Side-chain replacements in an antibody Fv modelled against an integrase DNA-binding domain-containing protein

The target is an integrase DNA-binding domain-containing protein from Xanthomonadaceae, possibly a single domain of it.

Target sequence: MLTDTKLRSLKPRASVYRMADCTGLAIEVRPTGSKQWRCRYRFAGKANMAALGEYPSMSLQQARAERDRLRALLKGG

Starting Fv: VH: EVQLVESGGDLVKPGGSLKLSCAASGFTFSSYAMSWVRQTPDKRLEWVATIFQKGDYIYYPDSVKGRFTISRDNAKNTLYLQMSSLKSEDSAMYYCARGFSEDGSPPAYWGQGTLVTVSA VL: DIVMTQSPSSLTVTAGEKVTMSCTSSQSLLDRYYGRNYLTWYQQKPGQPPKVLIYWASTRESGVPDRFTGSGSGTDFTLTISSVQAEDLAVYYCQNDGSELLTFGGGTKLELK

Backbone model:
């Protein structure tokens, strides 16, 4: 699971990479240093990934809440 | 056209210091990470340092960490490598390479290199 | 560190032949989200700096002839030259682009009879 300390410590690499939180949420670190929230989900039997927002303007707590909102929408329509 | 021109390679004694430069032209220098890669006499390639676009992120392998310093001057379109405590295993052709762009594309352009020889 | 291993270390072939060389990494280079493998192939002709042939394991760099094909995924990668030309005399290197430490394979030297 991610923490604010871990999030602040993440540095860019030559290629894009991700660190997982839980329940499909991850932070993607781009070569520019941009940190972007991603959420993996399944729809119509296929794996998909959504962009939720950018850290730190979207906090860890906000990203988790947005993941939960997305997952609720996919269950209820 | 993209051009990368390295300079500053020389013959030095062990323990010596040397500063390499790379003049860049034909592209927006500040939009790219930049790297130094060296090729030893046995033709092996070894990554030496990377500096990101704003100079705020820098990476070294353990073999040079603490001895080499990469820097950039975006106003002058120039990349630098300050080398100190040089060892015989640092003898190599040193290449300047345009690093990864915003999308993570690998470096497509390398300079012709500058030769560093460390010998007693 | 991610160790990159290339084989064979050298090849001698006749022009027009198909050539296959391999590169393995000690850890997977696959980004499952984008379906990309962070593996680059370089060509270094005598007296020249290396140049990119193929990136993301299978994408040809602009200007690279169609006879060069990169394939593989995860830890096992292959560079194939479908019909070797005289100008393909070079050493070929693979590189891991997916970690903080950018490591190269030891190279495969291609020679023509």
């Amino acid at each position: 699971m991610l923490t604010d300390t871990k999030l602040r410590s993440l540095k860019p690499r030559a290629s894009v990479y991700r660190m997982a939180d839980c329940t499909g949420l991850a932070i993607e670190v781009r070569p520019t240093g941009s940190k972007q929230w991603r959420c993996r989900y399944r729809f119509a039997g296929k794996a998909n990934m959504a962009a939720l927002g950018e850290y730190p303007s979207m906090s860890l707590q906000q990203a988790r809440a947005e993941r939960d909102r997305l997952r609720a929408l996919l269950k209820g329509g | 056209e993209v051009q990368l021109v390295e300079s500053g390679g020389d013959l030095v004694k062990p323990g010596g210091s040397l500063k390499l430069s790379c003049a860049a032209s034909g592209f927006t220098f500040s939009s790219y990470a930049m790297s130094w890669v060296r090729q030893t006499p046995d033709k092996r390639l070894e990554w030496v340092a990377t500096i990101f676009q704003k100079g705020d992120y820098i990476y070294y392998p353990d073999s040079v960490k603490g001895r080499f310093t990469i820097s950039r001057d975006n106003a002058k379109n120039t990349l630098y490598l300050q080398m100190s405590s040089l060892k015989s295993e640092d003898s190599a052709m040193y290449y300047c390479a345009r690093g990864f762009s915003e999308d993570g594309s690998p470096p497509a352009y390398w300079g012709q290199g500058t030769l560093v020889t460390v010998s007693a | 560190d991610i160790v990159m291993t290339q084989s064979p270390s050298s090849l001698t072939v006749t022009a027009g032949e198909k050539v296959t060389m391999s590169c393995t990494s000690s850890q997977s280079l696959l980004d499952r989200y984008y379906g990309r493998n962070y593996l680059t192939w370089y060509q270094q002709k005598p007296g020249q700096p290396p140049k990119v042939l193929i990136y993301w394991a299978s994408t040809r760099e602009s200007g690279v002839p169609d006879r060069f094909t990169g394939s593989g995924s995860g830890t096992d990668f292959t560079l194939t030259i479908s019909s070797v030309q005289a100008e393909d005399l070079a050493v070929y290197y693979c590189q891991n682009d997916g970690s903080e430490l950018l490591t190269f394979g030891g190279g495969t030297k291609l020679e023509l009879k």

The target site spans loop residues Lys11 to Val16, Pro31 and Thr32, and strand residues Arg18, Glu28, Arg30, Arg38, Arg40 and Met49. Antibody numbering is sequential along each chain. All structures and binding outcomes here are computed rather than measured. Each mutant is built on, and compared with, the best design so far, initially the starting Fv.

(1) For heavy-chain p.Glu102Val + light-chain p.Gly98Leu, predicted engagement of the target wanes. In the starting design, Glu102 in CDR-H3 rests against target Thr32, and Gly98 in CDR-L3 grazes target Arg13 and Ser15. The mutant cannot be placed reliably. Leucine may crowd the glycine site, but the two effects are inseparable, and neither replacement is kept.

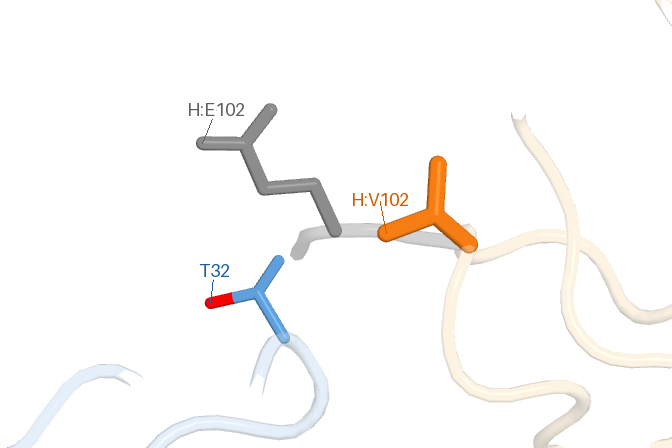
Heavy-chain p.Glu102Val is overlaid on the earlier pose near Thr32, with the old side chain gray, the new one orange and target residues blue. Dashes in these pictures mark polar contacts in a single prediction; some don't hold up in repeat predictions, and the text doesn't count them.

(2) Heavy-chain p.Phe52Leu is a predicted loss for binding and is dropped. Phe52 in CDR-H2 lies against target Pro12, Arg13 and Pro31. Proline rings pack well on aromatic faces, which leucine lacks, although the mutant's uncertain pose leaves this an inference.

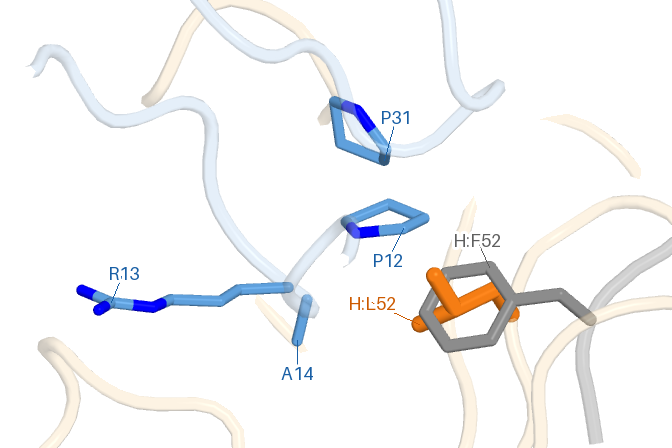
Heavy-chain p.Phe52Leu is shown with target Pro12, Arg13, Ala14 and Pro31.

(3) The light-chain p.Tyr38Phe mutant is expected to bind less tightly than the best design so far and is set aside. Tyr38 in CDR-L1 contacts target Ser15, and no dependable pose emerges with phenylalanine. Only the hydroxyl is removed, but it has no modelled hydrogen bond to the target, so the contacts do not explain the loss.

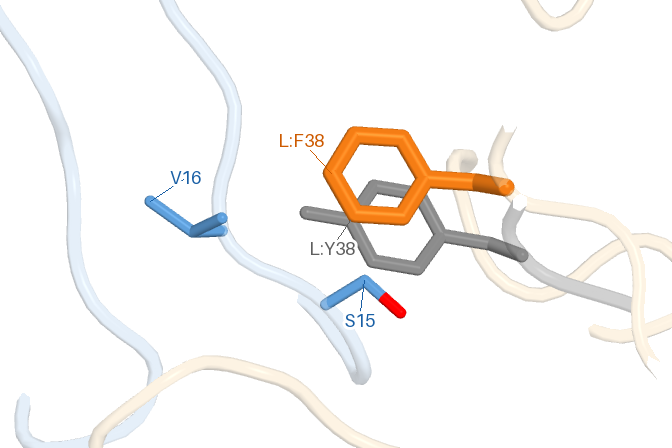
Light-chain p.Tyr38Phe is shown with target Ser15 and Val16.

(4) With heavy-chain p.Phe100Lys + heavy-chain p.Pro107Phe, modelled engagement weakens. In CDR-H3, Phe100 covers target Ala14, while Pro107 has no stable target contact. The mutant's position is unresolved. A charge beside the alanine methyl group or a reshaped loop could be responsible, and both replacements are discarded.

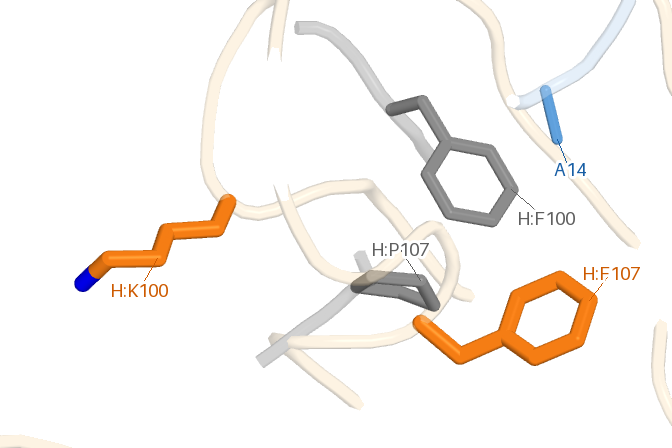
Heavy-chain p.Phe100Lys + p.Pro107Phe is overlaid on the earlier pose near target Ala14.

(5) Heavy-chain p.Ser101Val + light-chain p.Tyr34Met is a computed loss for binding and is not retained. Ser101 in CDR-H3 only brushes target Pro31, whereas Tyr34 in CDR-L1 packs against target Val16, Arg18 and Glu28 and hydrogen-bonds to Glu28. Methionine cannot supply that hydroxyl, but the pose is uncertain and neither replacement is isolated.

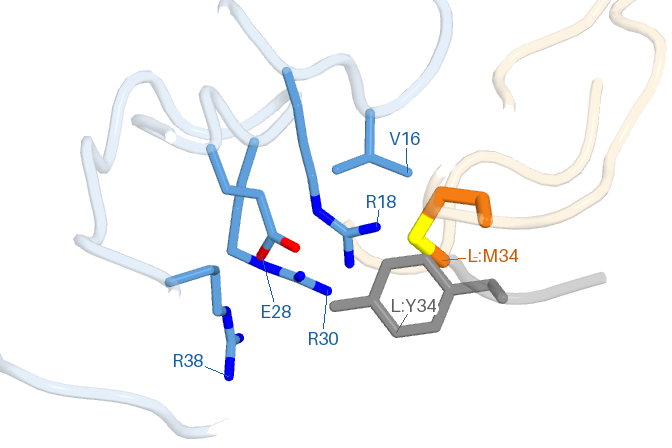
Light-chain p.Tyr34Met is shown with target Val16, Arg18, Glu28, Arg30 and Arg38.

(6) The light-chain p.Tyr33Asn mutant is predicted to bind less tightly and is dropped. Tyr33 in CDR-L1 spans target Arg18, Arg40 and Met49, with a hydrogen bond to Arg40. Asparagine yields no reliable pose, plausibly because a short amide cannot cover these long side chains as a ring does.

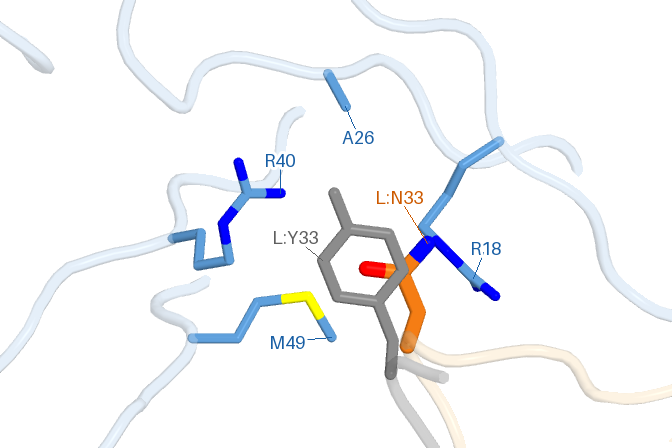
Light-chain p.Tyr33Asn is overlaid on the earlier pose near target Arg18, Arg40 and Met49.

(7) With light-chain p.Glu100Lys, predicted engagement declines, and glutamate stays. Glu100 in CDR-L3 lies against target Arg13. The mutant's contacts are uncertain, but reversing the charge beside an arginine probably introduces repulsion.

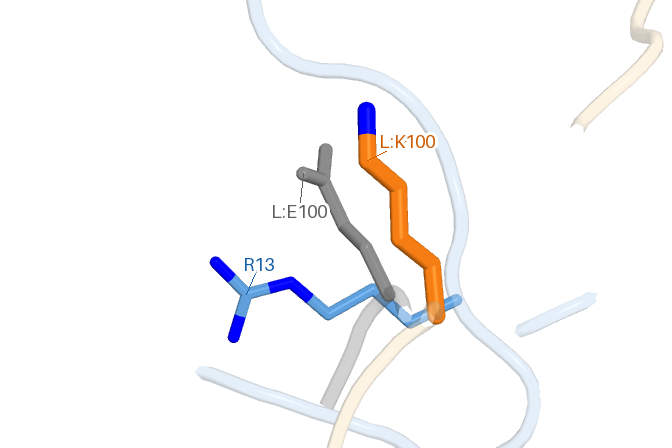
Light-chain p.Glu100Lys is overlaid on the earlier pose near target Arg13.

(8) Light-chain p.Asp31Ser is a modelled loss for binding and is not kept. Asp31 in CDR-L1 forms a salt bridge with target Arg18. Neutral serine cannot reproduce this charge pair, which may be why the mutant finds no well-defined position.

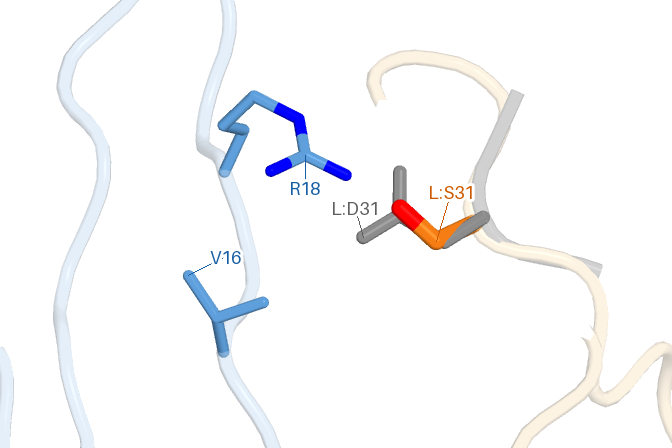
Light-chain p.Asp31Ser is overlaid on the earlier pose near target Val16 and Arg18.

(9) The heavy-chain p.Phe52Trp + heavy-chain p.Tyr57Leu mutant is expected to bind less tightly and is set aside. In CDR-H2, Phe52 and Tyr57 share target Pro12, and Tyr57 also contacts target Lys11. One ring is enlarged and the other removed, and with no trustworthy pose the loss cannot be assigned to either.

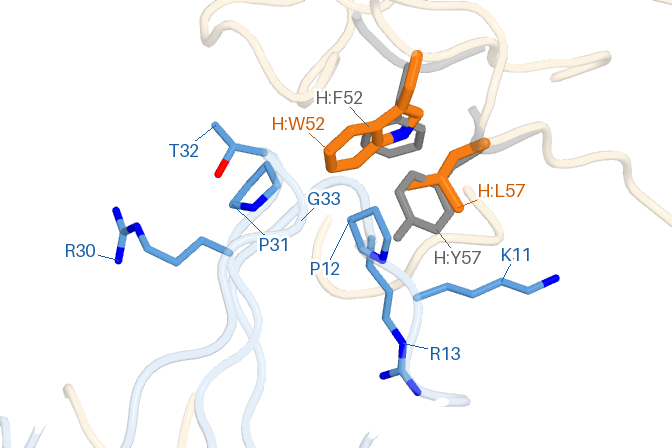
Heavy-chain p.Phe52Trp + p.Tyr57Leu is overlaid on the earlier pose near target Lys11, Pro12, Arg13 and Pro31.

(10) With light-chain p.Tyr33Asp, computed engagement wanes, and tyrosine stays. Aspartate might appear suited to target Arg18 and Arg40, yet the mutant is not placed reliably. Together with the asparagine result, this suggests that charge does not substitute for the ring's reach across both arginines and target Met49.

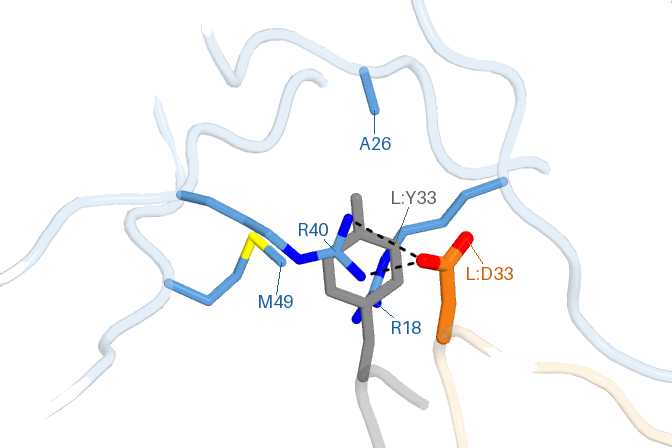
Light-chain p.Tyr33Asp is shown with target Arg18, Arg40 and Met49.

(11) Heavy-chain p.Ser105Gly is a predicted gain for binding and becomes the best design so far. Ser105 in CDR-H3 has no persistent target contact, whereas Gly105 forms a main-chain hydrogen bond with the backbone of target Ala14. The loop appears to resettle, at some cost: heavy-chain Phe52, Phe100 and Glu102 lose their packing against target Pro31, Ala14 and Thr32, respectively.

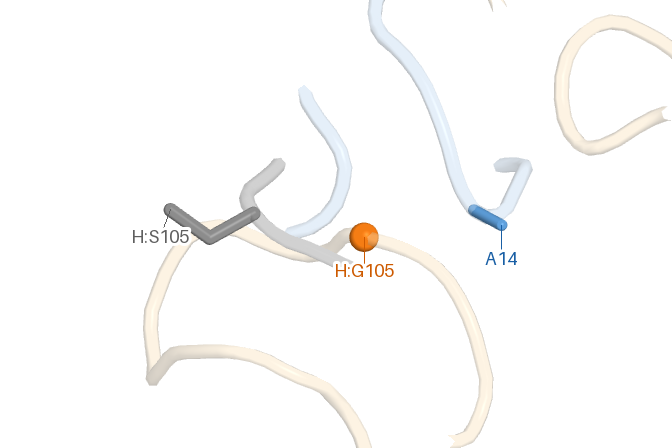
Heavy-chain p.Ser105Gly is shown with target Ala14.

(12) The heavy-chain p.Phe52Trp mutant is predicted to bind far less tightly than the best design so far and is dropped. Phe52 now contacts target Pro12 and Arg13, and with tryptophan the pose becomes uncertain. The larger ring may not be accommodated in this particular background.

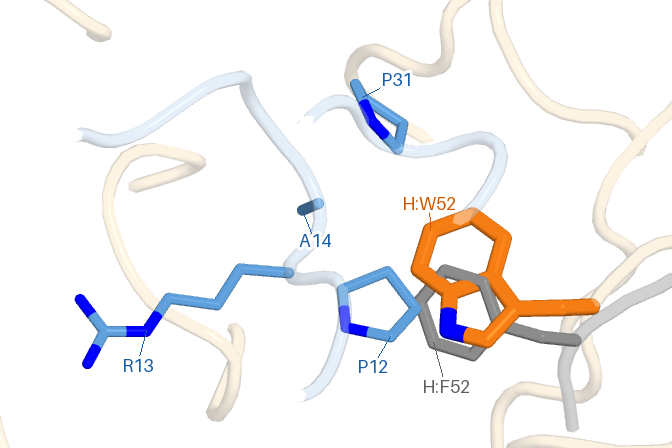
Heavy-chain p.Phe52Trp is shown with target Pro12, Arg13, Ala14 and Pro31.

(13) With light-chain p.Asp97Met, predicted engagement intensifies, and the replacement is carried forward. This CDR-L3 position hydrogen-bonds to target Ser15 through its backbone, so methionine keeps the bond. Heavy-chain Phe100 and light-chain Leu102 gain packing against target Ala14, while the heavy-chain Gly105 bond lapses. The benefit seems indirect, perhaps from closer nonpolar packing around Ala14.

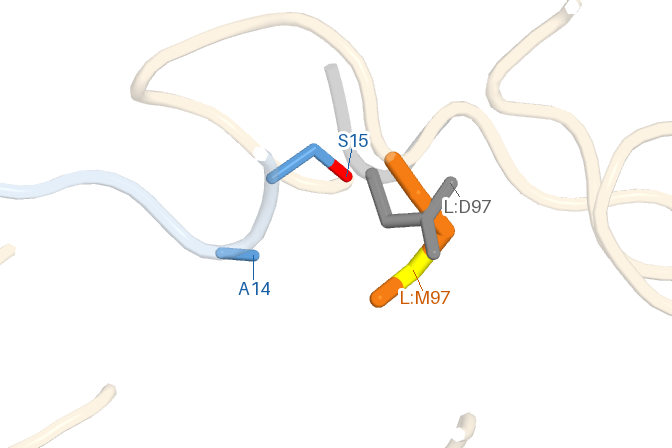
Light-chain p.Asp97Met is shown with target Ala14 and Ser15.

(14) Light-chain p.Tyr33Phe + light-chain p.Tyr34Ile is a computed loss for binding and is discarded. Phe33 retains target Arg18, Arg40 and Met49 and adds Arg38. Ile34 keeps target Arg18 and reaches Met49, but gives up both packing and a hydrogen bond with Glu28. That missing polar contact is a plausible cause, though neither replacement is tested alone.

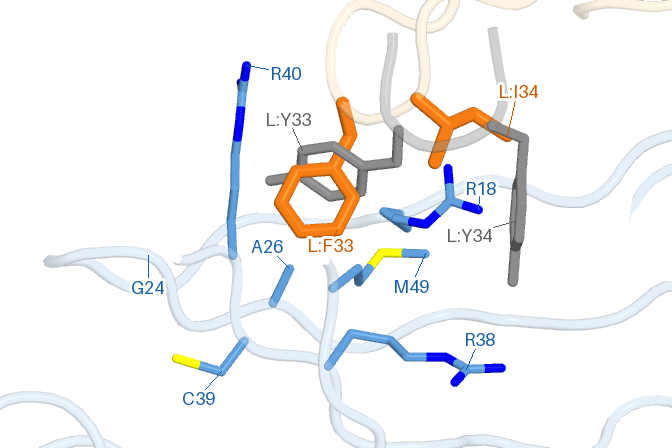
Light-chain p.Tyr33Phe + p.Tyr34Ile is shown with target Arg18, Arg38, Arg40 and Met49.

(15) The light-chain p.Tyr34Thr + light-chain p.Gly98Glu mutant is expected to bind far less tightly and is not retained. Threonine is probably too short to reach target Glu28 as Tyr34 does, and glutamate adds bulk where Gly98 skims target Arg13. No reliable pose distinguishes these explanations.

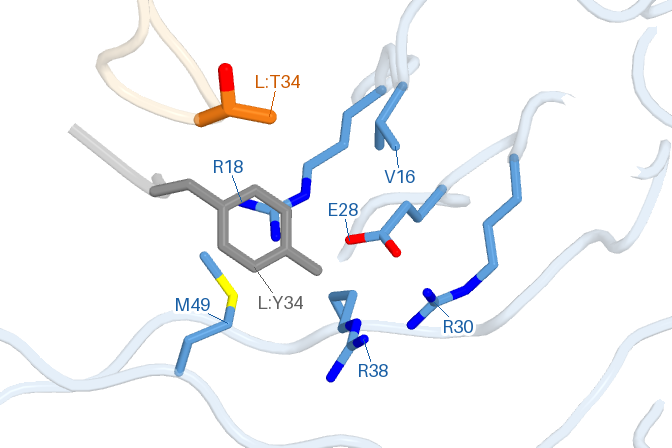
Light-chain p.Tyr34Thr is shown with target Val16, Arg18, Glu28 and Arg30.

(16) With heavy-chain p.Phe52Trp + heavy-chain p.Gly99Met, modelled engagement strengthens, and both are carried forward. Trp52 preserves packing against target Pro12 and Arg13 and hydrogen-bonds to the Pro31 backbone, which a phenylalanine side chain cannot do. In CDR-H3, Met99 lightly touches target Ala14, where Gly99 had no stable contact. The heavy-chain Ile58 backbone gains a bond to target Lys11, and the Gly105 bond to Ala14 returns. Unlike mutant 12, this design contains heavy-chain Met99 and light-chain Met97, so tryptophan may depend on either or both.

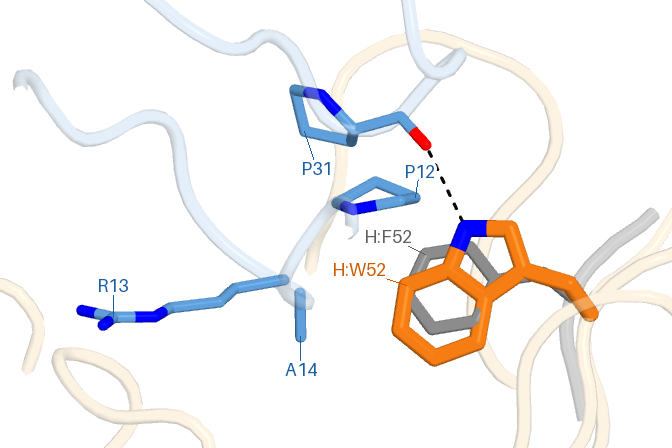
Heavy-chain p.Phe52Trp is shown with target Pro12, Arg13, Ala14 and Pro31.

(17) Heavy-chain p.Asp103Gly + light-chain p.Tyr38Met is a large predicted loss for binding and is dropped. Gly103 in CDR-H3 grazes target Pro31, as aspartate did, and also Thr32. Met38 still contacts target Ser15. The heavy-chain Ile58 bond to target Lys11 disappears, but these modest changes do not readily explain so large a decline.

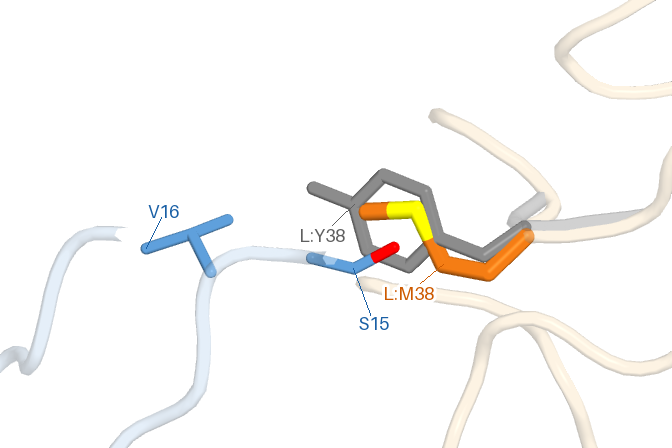
Light-chain p.Tyr38Met is shown with target Ser15 and Val16.

(18) The heavy-chain p.Gly105Ile mutant is predicted to bind about as tightly as the best design so far, which is retained. Ile105 makes no stable target contact, but heavy-chain Gly104 takes over the backbone bond to target Ala14. Heavy-chain Asp103 also packs against target Val16 and hydrogen-bonds to its backbone. The loop apparently compensates, so glycine at 105 is not essential here.

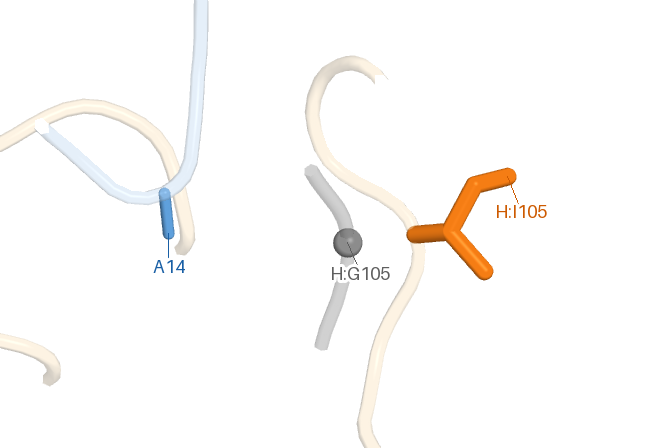
Heavy-chain p.Gly105Ile is shown with target Ala14.

The best design overall is mutant 16, carrying heavy-chain p.Phe52Trp + p.Gly99Met + p.Ser105Gly and light-chain p.Asp97Met. Its modelled interface is well defined, and it is predicted to bind far better than the starting Fv.

Final sequence: VH: EVQLVESGGDLVKPGGSLKLSCAASGFTFSSYAMSWVRQTPDKRLEWVATIWQKGDYIYYPDSVKGRFTISRDNAKNTLYLQMSSLKSEDSAMYYCARMFSEDGGPPAYWGQGTLVTVSA VL: DIVMTQSPSSLTVTAGEKVTMSCTSSQSLLDRYYGRNYLTWYQQKPGQPPKVLIYWASTRESGVPDRFTGSGSGTDFTLTISSVQAEDLAVYYCQNMGSELLTFGGGTKLELK

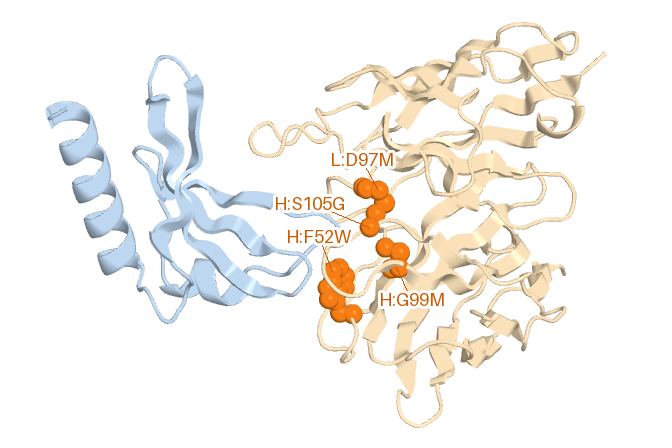
The final complex is shown with the target pale blue, the binder pale orange and side chains that differ from the start as orange spheres.

On the target's loops, the predictions favor aromatic packing and backbone hydrogen bonds. Heavy-chain Trp52, Tyr57 and Tyr59 cover target Lys11 to Arg13, with tryptophan favored only alongside the two new methionines. Heavy-chain Phe100 and light-chain Leu102 give target Ala14 nonpolar neighbors, while CDR-H3 bonds to its backbone. Light-chain Tyr38 and the Met97 backbone meet target Ser15, and light-chain Glu100 suits target Arg13.

On the strands, they favor an acid at light-chain 31 for target Arg18, an aromatic ring at light-chain 33 across target Arg18, Arg40 and Met49, and tyrosine at light-chain 34, which in the final model hydrogen-bonds to target Glu28 and Arg30. They disfavor leucine at heavy-chain 52 and, in the light chain, serine at 31, short polar residues at 33, phenylalanine at 38 and lysine at 100. Replacing light-chain Tyr34 or Gly98 also appears unfavorable, although that evidence comes only from paired replacements.